# Substitutions in a nanobody against a GNAT family acetyltransferase

The target is an acetyltransferase (GNAT) family protein from Actinopolyspora: MSVEIRKAERGEEQRLTWIQRQAWSPETSPAPPRPSGESIFDGHVEAGNVLVADASGLAVGFSKLVPLTTSSPRLAGTGDHVQQLHGLSVLPDHRGRGIARMMLAAVRAESLRRGATRVTLRVLGTNQRAMRLYRAAGYEVEGRLRGEFRIGDRFVDEVLMALELSS

The starting nanobody, numbered sequentially along its chain, is: QVQLVESGGGLVQSGDSLRLSCTASGRTFDIVLMGWYRQAPGKRRELVADIFNSGNPNYADSVKGRFTISRDNTKDTVYLQMNSLKPEDTAVYYCNAISVSSPGPYWGKGTQVTVSS

Backbone model:
């Protein structure tokens, strides 16, 4: 059975947190792993803002796609055209199967559905795999915050990327 | 390299039903979303409904409860069942599709739906 895209459902919180923990590494995130009991739906992020890659009835990846105006309500009217991609997690055992590329297409589809012209994201400079995937999906670097995080014994950059949407 | 062909439009009376269909051909294996937009004269094209390859649907508020979208992945076909039609639903209805490999949506040529009083 192929990979299918859907919105997350209420009740999936534990599975999605588990996926994020399995995909976590110091190269991909500046924060410690999300505690296993903590919901991925954090009061400002609803299930409708979470896209899920489903393989044979089971979530194997997800991403949070959050309108800028949800994160920053005072930007209503000026920021309505922007979506923010808050992470893209795929189970390690399911990598190399094109799932991340399909999820990025779903992000594009959902952003267009929402009327956005722009999708933004932040990625660690140490995450070369993700940057290659984002570039292949049409994202371009717009900025680099040098040494934004200290991870272990190294200072790590935060890279700002964006996709301009066409309809 | 995807072509979309709509069918099922026509002239009906207020309160009637119509069923639109749209079949995709070409490189269809990586289509993640199919759906329907509509455009009335002098208005912007607006979303009516769309559906992910999982069958997970989405509707504009103006059609919720009256329209149902469904998808048959074995036929690469999306359907729009339009019940309780109103004169305000009069428009050209366009099928669209979004794929992994294309930067923008594919569009059909549209089918006219006209709802008389």
């Amino acid at each position: 059975m192929s990979v299918e895209i859907r919105k997350a459902e209420r009740g999936e919180e534990q599975r999605l947190t588990w996926i994020q923990r399995q995909a976590w590494s110091p190269e991909t995130s500046p924060a410690p792993p999300r505690p296993s009991g903590e919901s991925i739906f954090d009061g400002h992020v609803e299930a409708g803002n979470v896209l899920v890659a489903d393989a044979s009835g089971l979530a194997v990846g997800f991403s949070k796609l959050v309108p800028l105006t949800t994160s920053s309500p005072r930007l209503a009217g000026t920021g309505d055209h922007v979506q923010q991609l808050h992470g893209l997690s795929v189970l390690p055992d399911h990598r190399g199967r094109g799932i991340a590329r399909m999820m990025l297409a779903a992000v594009r589809a959902e952003s267009l559905r929402r009327g956005a012209t722009r999708v933004t994201l932040r990625v660690l400079g140490t995450n070369q795999r993700a940057m290659r995937l984002y570039r292949a999906a049409g994202y371009e670097v717009e900025g680099r915050l040098r040494g934004e995080f200290r991870i272990g014994d190294r200072f790590v950059d935060e890279v700002l990327m964006a996709l301009e949407l066409s309809s | 390299q995807v072509q979309l062909v709509e069918s099922g439009g026509g002239l009906v009376q207020s309160g009637d039903s119509l069923r639109l269909s749209c079949t995709a051909s070409g490189r269809t294996f990586d289509i993640v979303l199919m759906g329907w937009y509509r455009q009335a004269p002098g208005k912007r094209r607006e979303l009516v409904a769309d559906i992910f390859n999982s069958g997970n649907p989405n509707y504009a508020d103006s059609v919720k409860g009256r329209f149902t979208i469904s998808r048959d992945n074995t036929k690469d076909t999306v359907y729009l069942q339009m019940n309780s039609l109103k004169p305000e639903d009069t428009a050209v209805y366009y099928c669209n599709a979004i794929s992994v490999s294309s930067p923008g949506p594919y569009w059909g040529k549209g089918t006219q739906v006209t709802v008389s009083s």

All structures and changes in binding described here are computed, and none has been measured.

1. The nanobody receives N56P/S102D. Its N56 touches target R6 and K7 and hydrogen-bonds to the K7 backbone, while its S102 backbone bonds to target R108. Predicted binding is greatly reduced, so the starting design remains the baseline. The nanobody docks differently, with P56 grazing target A136 and D102 finding no lasting partner. Proline may distort CDR2, though neither substitution is tested alone.

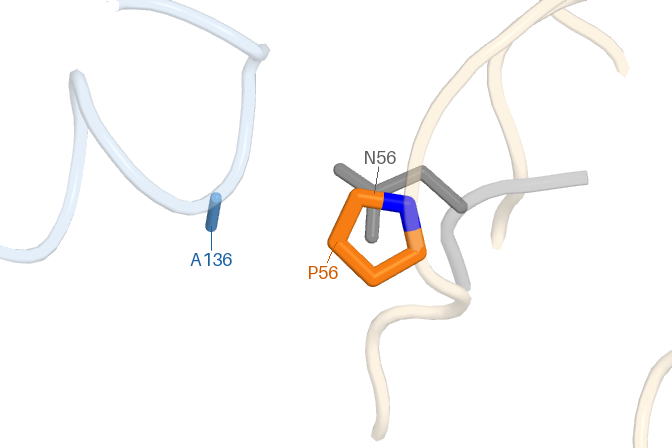
N56P near target A136, with the old binder overlaid on the new pose, the old side chain gray, the new one orange and the target blue. In every panel, a dashed line is a polar contact in that particular model; a bond that most other predictions lack is treated as absent in the text.

2. In F52Y/N58Y, tyrosines replace F52, which lies against target I5, L51, A106 and R113, and N58, which meets R113. The mutant comes out behind in the prediction. Y58 keeps its partner, but Y52 loses target L51 and A106 while hydrogen-bonding to E110, and nanobody N56 and S99 lose their hydrogen bonds. The new polar contact probably fails to repay these losses.

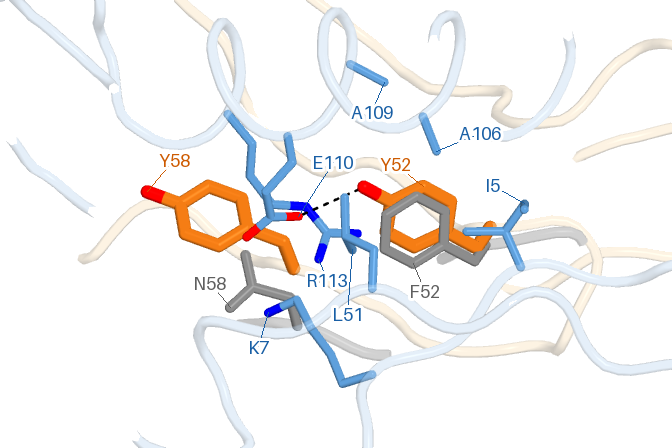
F52Y/N58Y with target I5, L51, A106, E110 and R113.

3. N56Q/N58Q lengthens two CDR2 amides, one beside target R6 and K7, the other beside R113. Predicted binding is improved, and this mutant becomes the baseline. Q56 preserves the old contacts, while Q58 still meets target R113 and adds packing and a hydrogen bond with K7. Longer reach with the same polar chemistry is a plausible reason for the pair's gain.

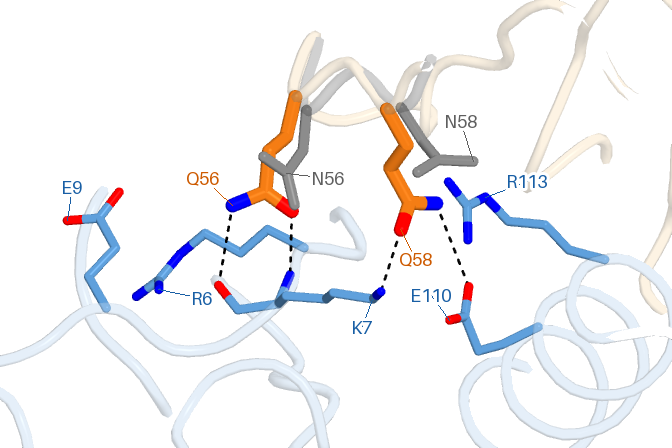
N56Q/N58Q with target R6, K7 and R113.

4. L33K/S54H/G104T alters all three CDRs. Nanobody L33 rests on target A109, S54 hydrogen-bonds to the target I5 backbone, and G104 brushes target S166. The mutant falls far behind in the prediction. It cannot be placed reliably, so contacts offer no explanation, although a charged lysine beside nonpolar A109 could be costly.

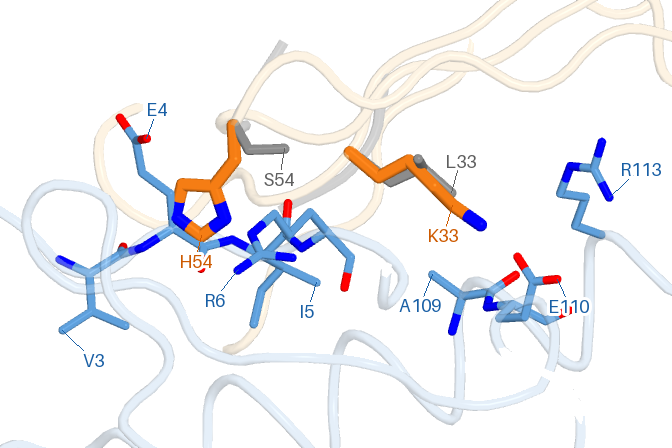
L33K and S54H, overlaid on the earlier design's pose, near target I5 and A109.

5. The single substitution N53M replaces a residue that touches target E4 and hydrogen-bonds to the I5 backbone. Predicted binding is sharply reduced. M53 loses that bond and only skims E4, while nanobody V32 parts from target M102. This stretch of target strand appears to favor a compact polar amide over a long nonpolar chain.

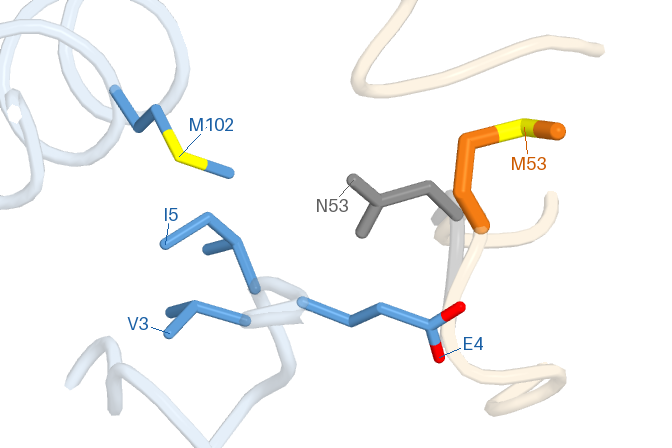
N53M with target V3, E4, I5 and M102.

6. F52E/Q56Y/Q58Y changes the nanobody residues around target K7. Besides that lysine, F52 now touches target I5, R6 and L51, Q56 touches R6, and Q58 touches R113. The prediction puts the mutant far behind, and no dependable binding mode emerges. Burying a carboxylate near nonpolar residues may be responsible, as may replacing the hydrogen-bonding glutamines.

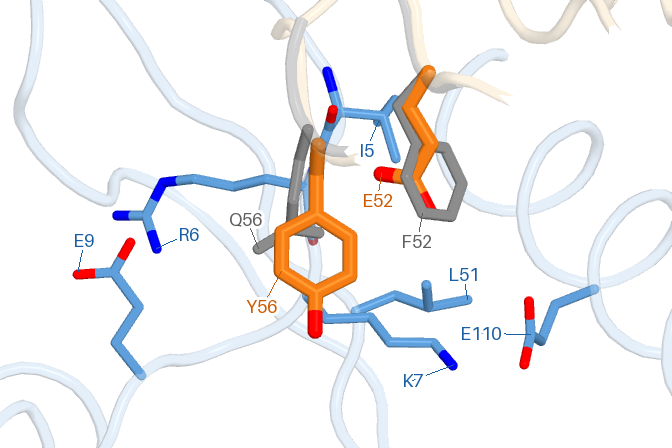
F52E and Q56Y, overlaid on the earlier design's pose, near target I5, R6, K7 and L51.

7. N53Y/S102D replaces the nanobody's hydrogen-bond partners for target I5 and R108, respectively. Predicted binding is greatly reduced, and the modelled complex is uncertain. The result fits a preference for asparagine at nanobody position 53, but S102D may contribute.

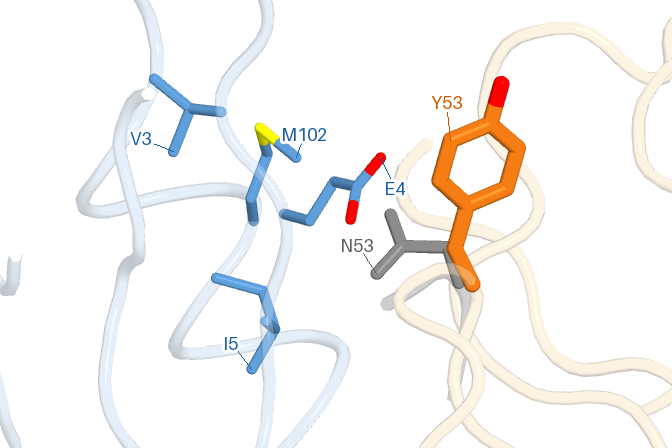
N53Y with target V3, E4, I5 and M102.

8. In CDR3, I98L/S99N/S102N changes I98, which sits on target A109, and two serines whose backbones bond to target R108. This mutant comes out far behind in the prediction. L98 still meets A109, but both hydrogen bonds disappear: N99 only grazes target A105, and N102 has no consistent contact. Since the lost bonds involve the nanobody backbone, a change in loop shape seems likely.

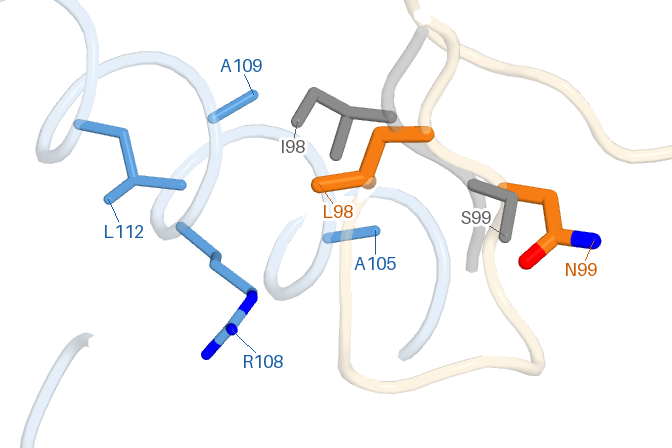
I98L and S99N with target A105, R108, A109 and L112.

9. V32A/G104E shortens V32, which contacts target M102 and A105, and adds an acid where G104 brushes target S166. Predicted binding is much reduced, with no trustworthy placement of the nanobody. Alanine may be too small to cover the target helix, though its effect cannot be separated from the glutamate's.

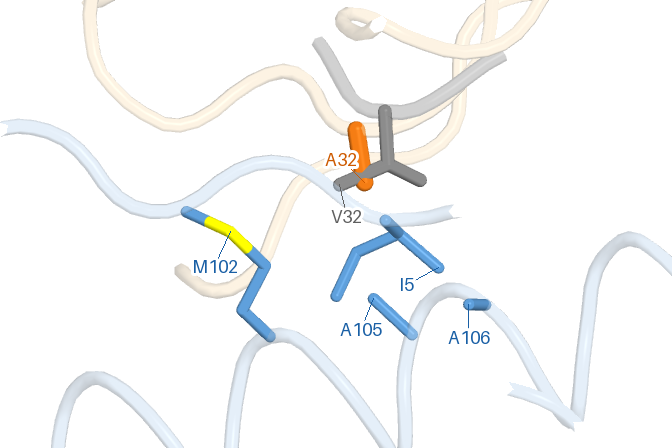
V32A with target I5, M102, A105 and A106.

10. F52I exchanges the ring lying against target I5, R6, K7 and L51 for a branched aliphatic chain. The mutant lands far behind in the prediction and has no well-defined docking. Isoleucine is also hydrophobic, which suggests that this position needs the size or flat face of a ring as well.

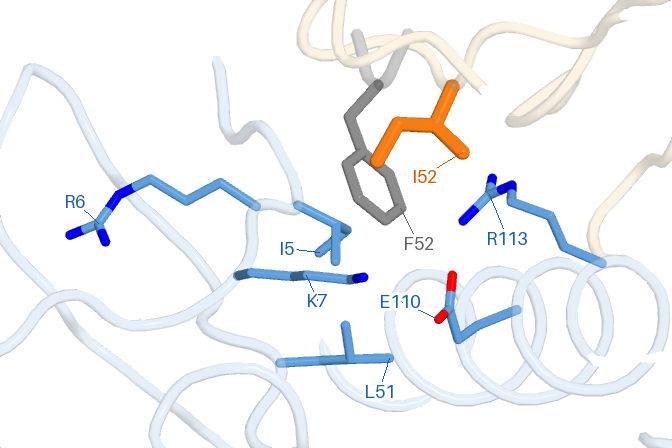
F52I with target I5, R6, K7 and L51.

11. F29S/V32I/G104R changes F29, which has no regular target partner, V32 beside target M102 and A105, and G104 at the edge of target S166. Predicted binding is improved, and all three substitutions enter the baseline. I32 additionally reaches target I5 and A106, R104 settles against S166, and S29 stays off the interface. Fuller packing at nanobody position 32, 104 or both probably helps, but no substitution is isolated.

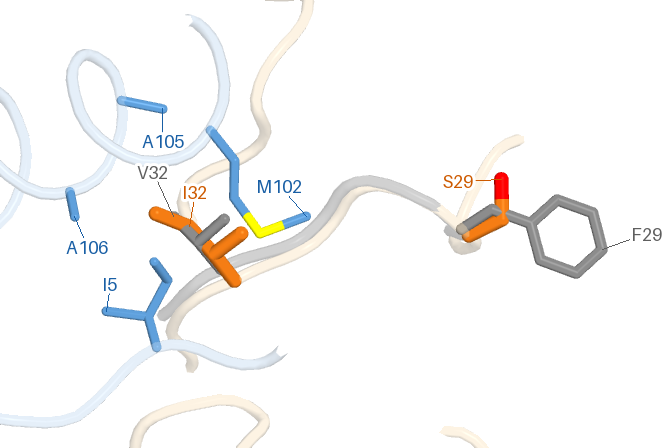
V32I and F29S, shown with target I5, M102, A105 and A106.

12. F52W enlarges a ring that, in this baseline, contacts target I5 and R6. The mutant comes out ahead in the prediction and becomes the baseline. W52 keeps both partners and adds target L51, A106, A109 and E110, although nanobody I32 leaves target M102 and Q58 loses a hydrogen bond to target R113. The broad indole appears to span the space between strand and helix more fully.

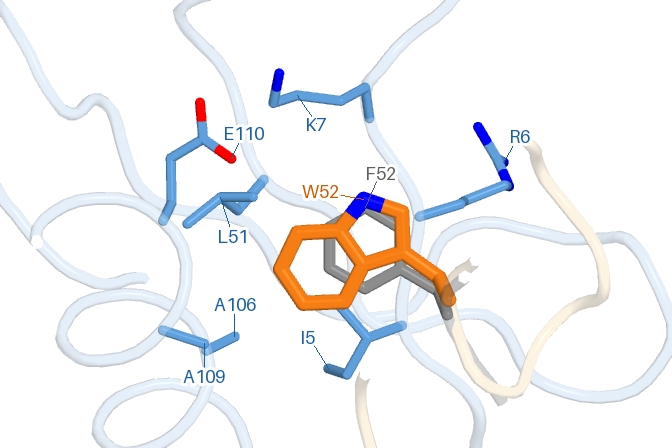
F52W with target I5, R6, L51, A106, A109 and E110.

13. Q58Y/S102W/P105R introduces larger side chains. Nanobody Q58 bonds to target K7 and touches R113, the S102 backbone bonds to target R108, and P105 rests on target L112 and S167. Predicted binding is greatly reduced. Y58 retains only R113, W102 makes no stable contact, and R105 scarcely reaches L112. New packing elsewhere apparently cannot offset the lost hydrogen bonds and proline contacts.

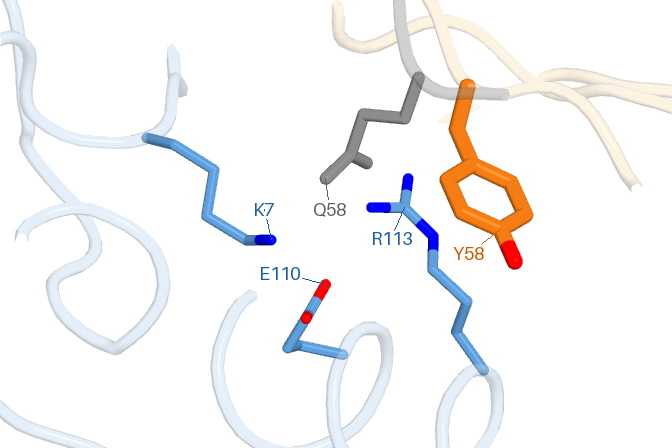
Q58Y with target K7, E110 and R113.

14. S99N alone replaces a serine whose backbone bonds to target R108. Predicted binding is essentially unchanged, and the baseline keeps serine. N99 makes the same bond, presumably because it does not depend on the side chain. The loss in mutant 8 may therefore stem from the other substitutions or their combination, although that baseline is different.

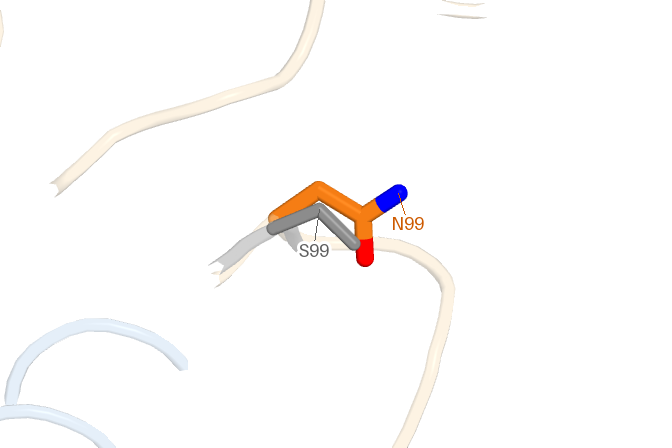
S99N, with no target residue close enough to be drawn.

15. I98F/S101D changes I98, now against target A109 and L112, and S101, which lightly touches target R101. The mutant comes out about level in the prediction and is not carried forward. Both new residues keep the old contacts, while some are lost elsewhere, including the bond from nanobody S99 to target R108. D101 may be too peripheral to profit from the arginine's opposite charge.

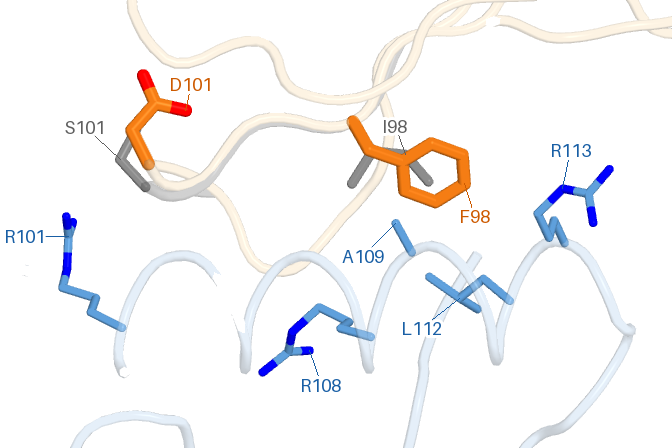
I98F/S101D with target R101, R108, A109 and L112.

The best design carries F29S/V32I/F52W/N56Q/N58Q/G104R, has a confidently modelled interface and comes out far ahead of the start in the prediction: QVQLVESGGGLVQSGDSLRLSCTASGRTSDIILMGWYRQAPGKRRELVADIWNSGQPQYADSVKGRFTISRDNTKDTVYLQMNSLKPEDTAVYYCNAISVSSPRPYWGKGTQVTVSS

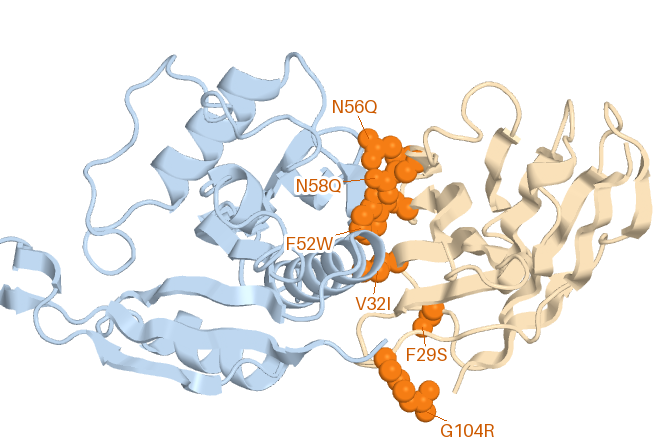
The final complex, with the target pale blue, the nanobody pale orange and the side chains that differ from the start as orange spheres.

The predictions favor a binder that bridges the target's E4–K7 strand and its R101–R113 helix. At the center, nanobody position 52 does best with tryptophan, and aliphatic I32, L33, I98 and V100 cover the helix. Polar residues line the strand: nanobody N53 and S54 bond to the target I5 backbone, and Q56 and Q58 to target K7. Nanobody D50 forms a salt bridge with target R113. The CDR3 backbone at S99, V100 and S102 holds target R108, while nanobody R104 and P105 meet target S166 and S167.

The predictions most directly disfavor isoleucine at nanobody position 52 and methionine at 53. Combined substitutions also suggest, less certainly, avoiding a smaller residue at 32, charge at 33 or 52, proline at 56, tyrosine at 58 and replacement of S102. Positions 98, 99 and 101 tolerate some change, but with no predicted gain.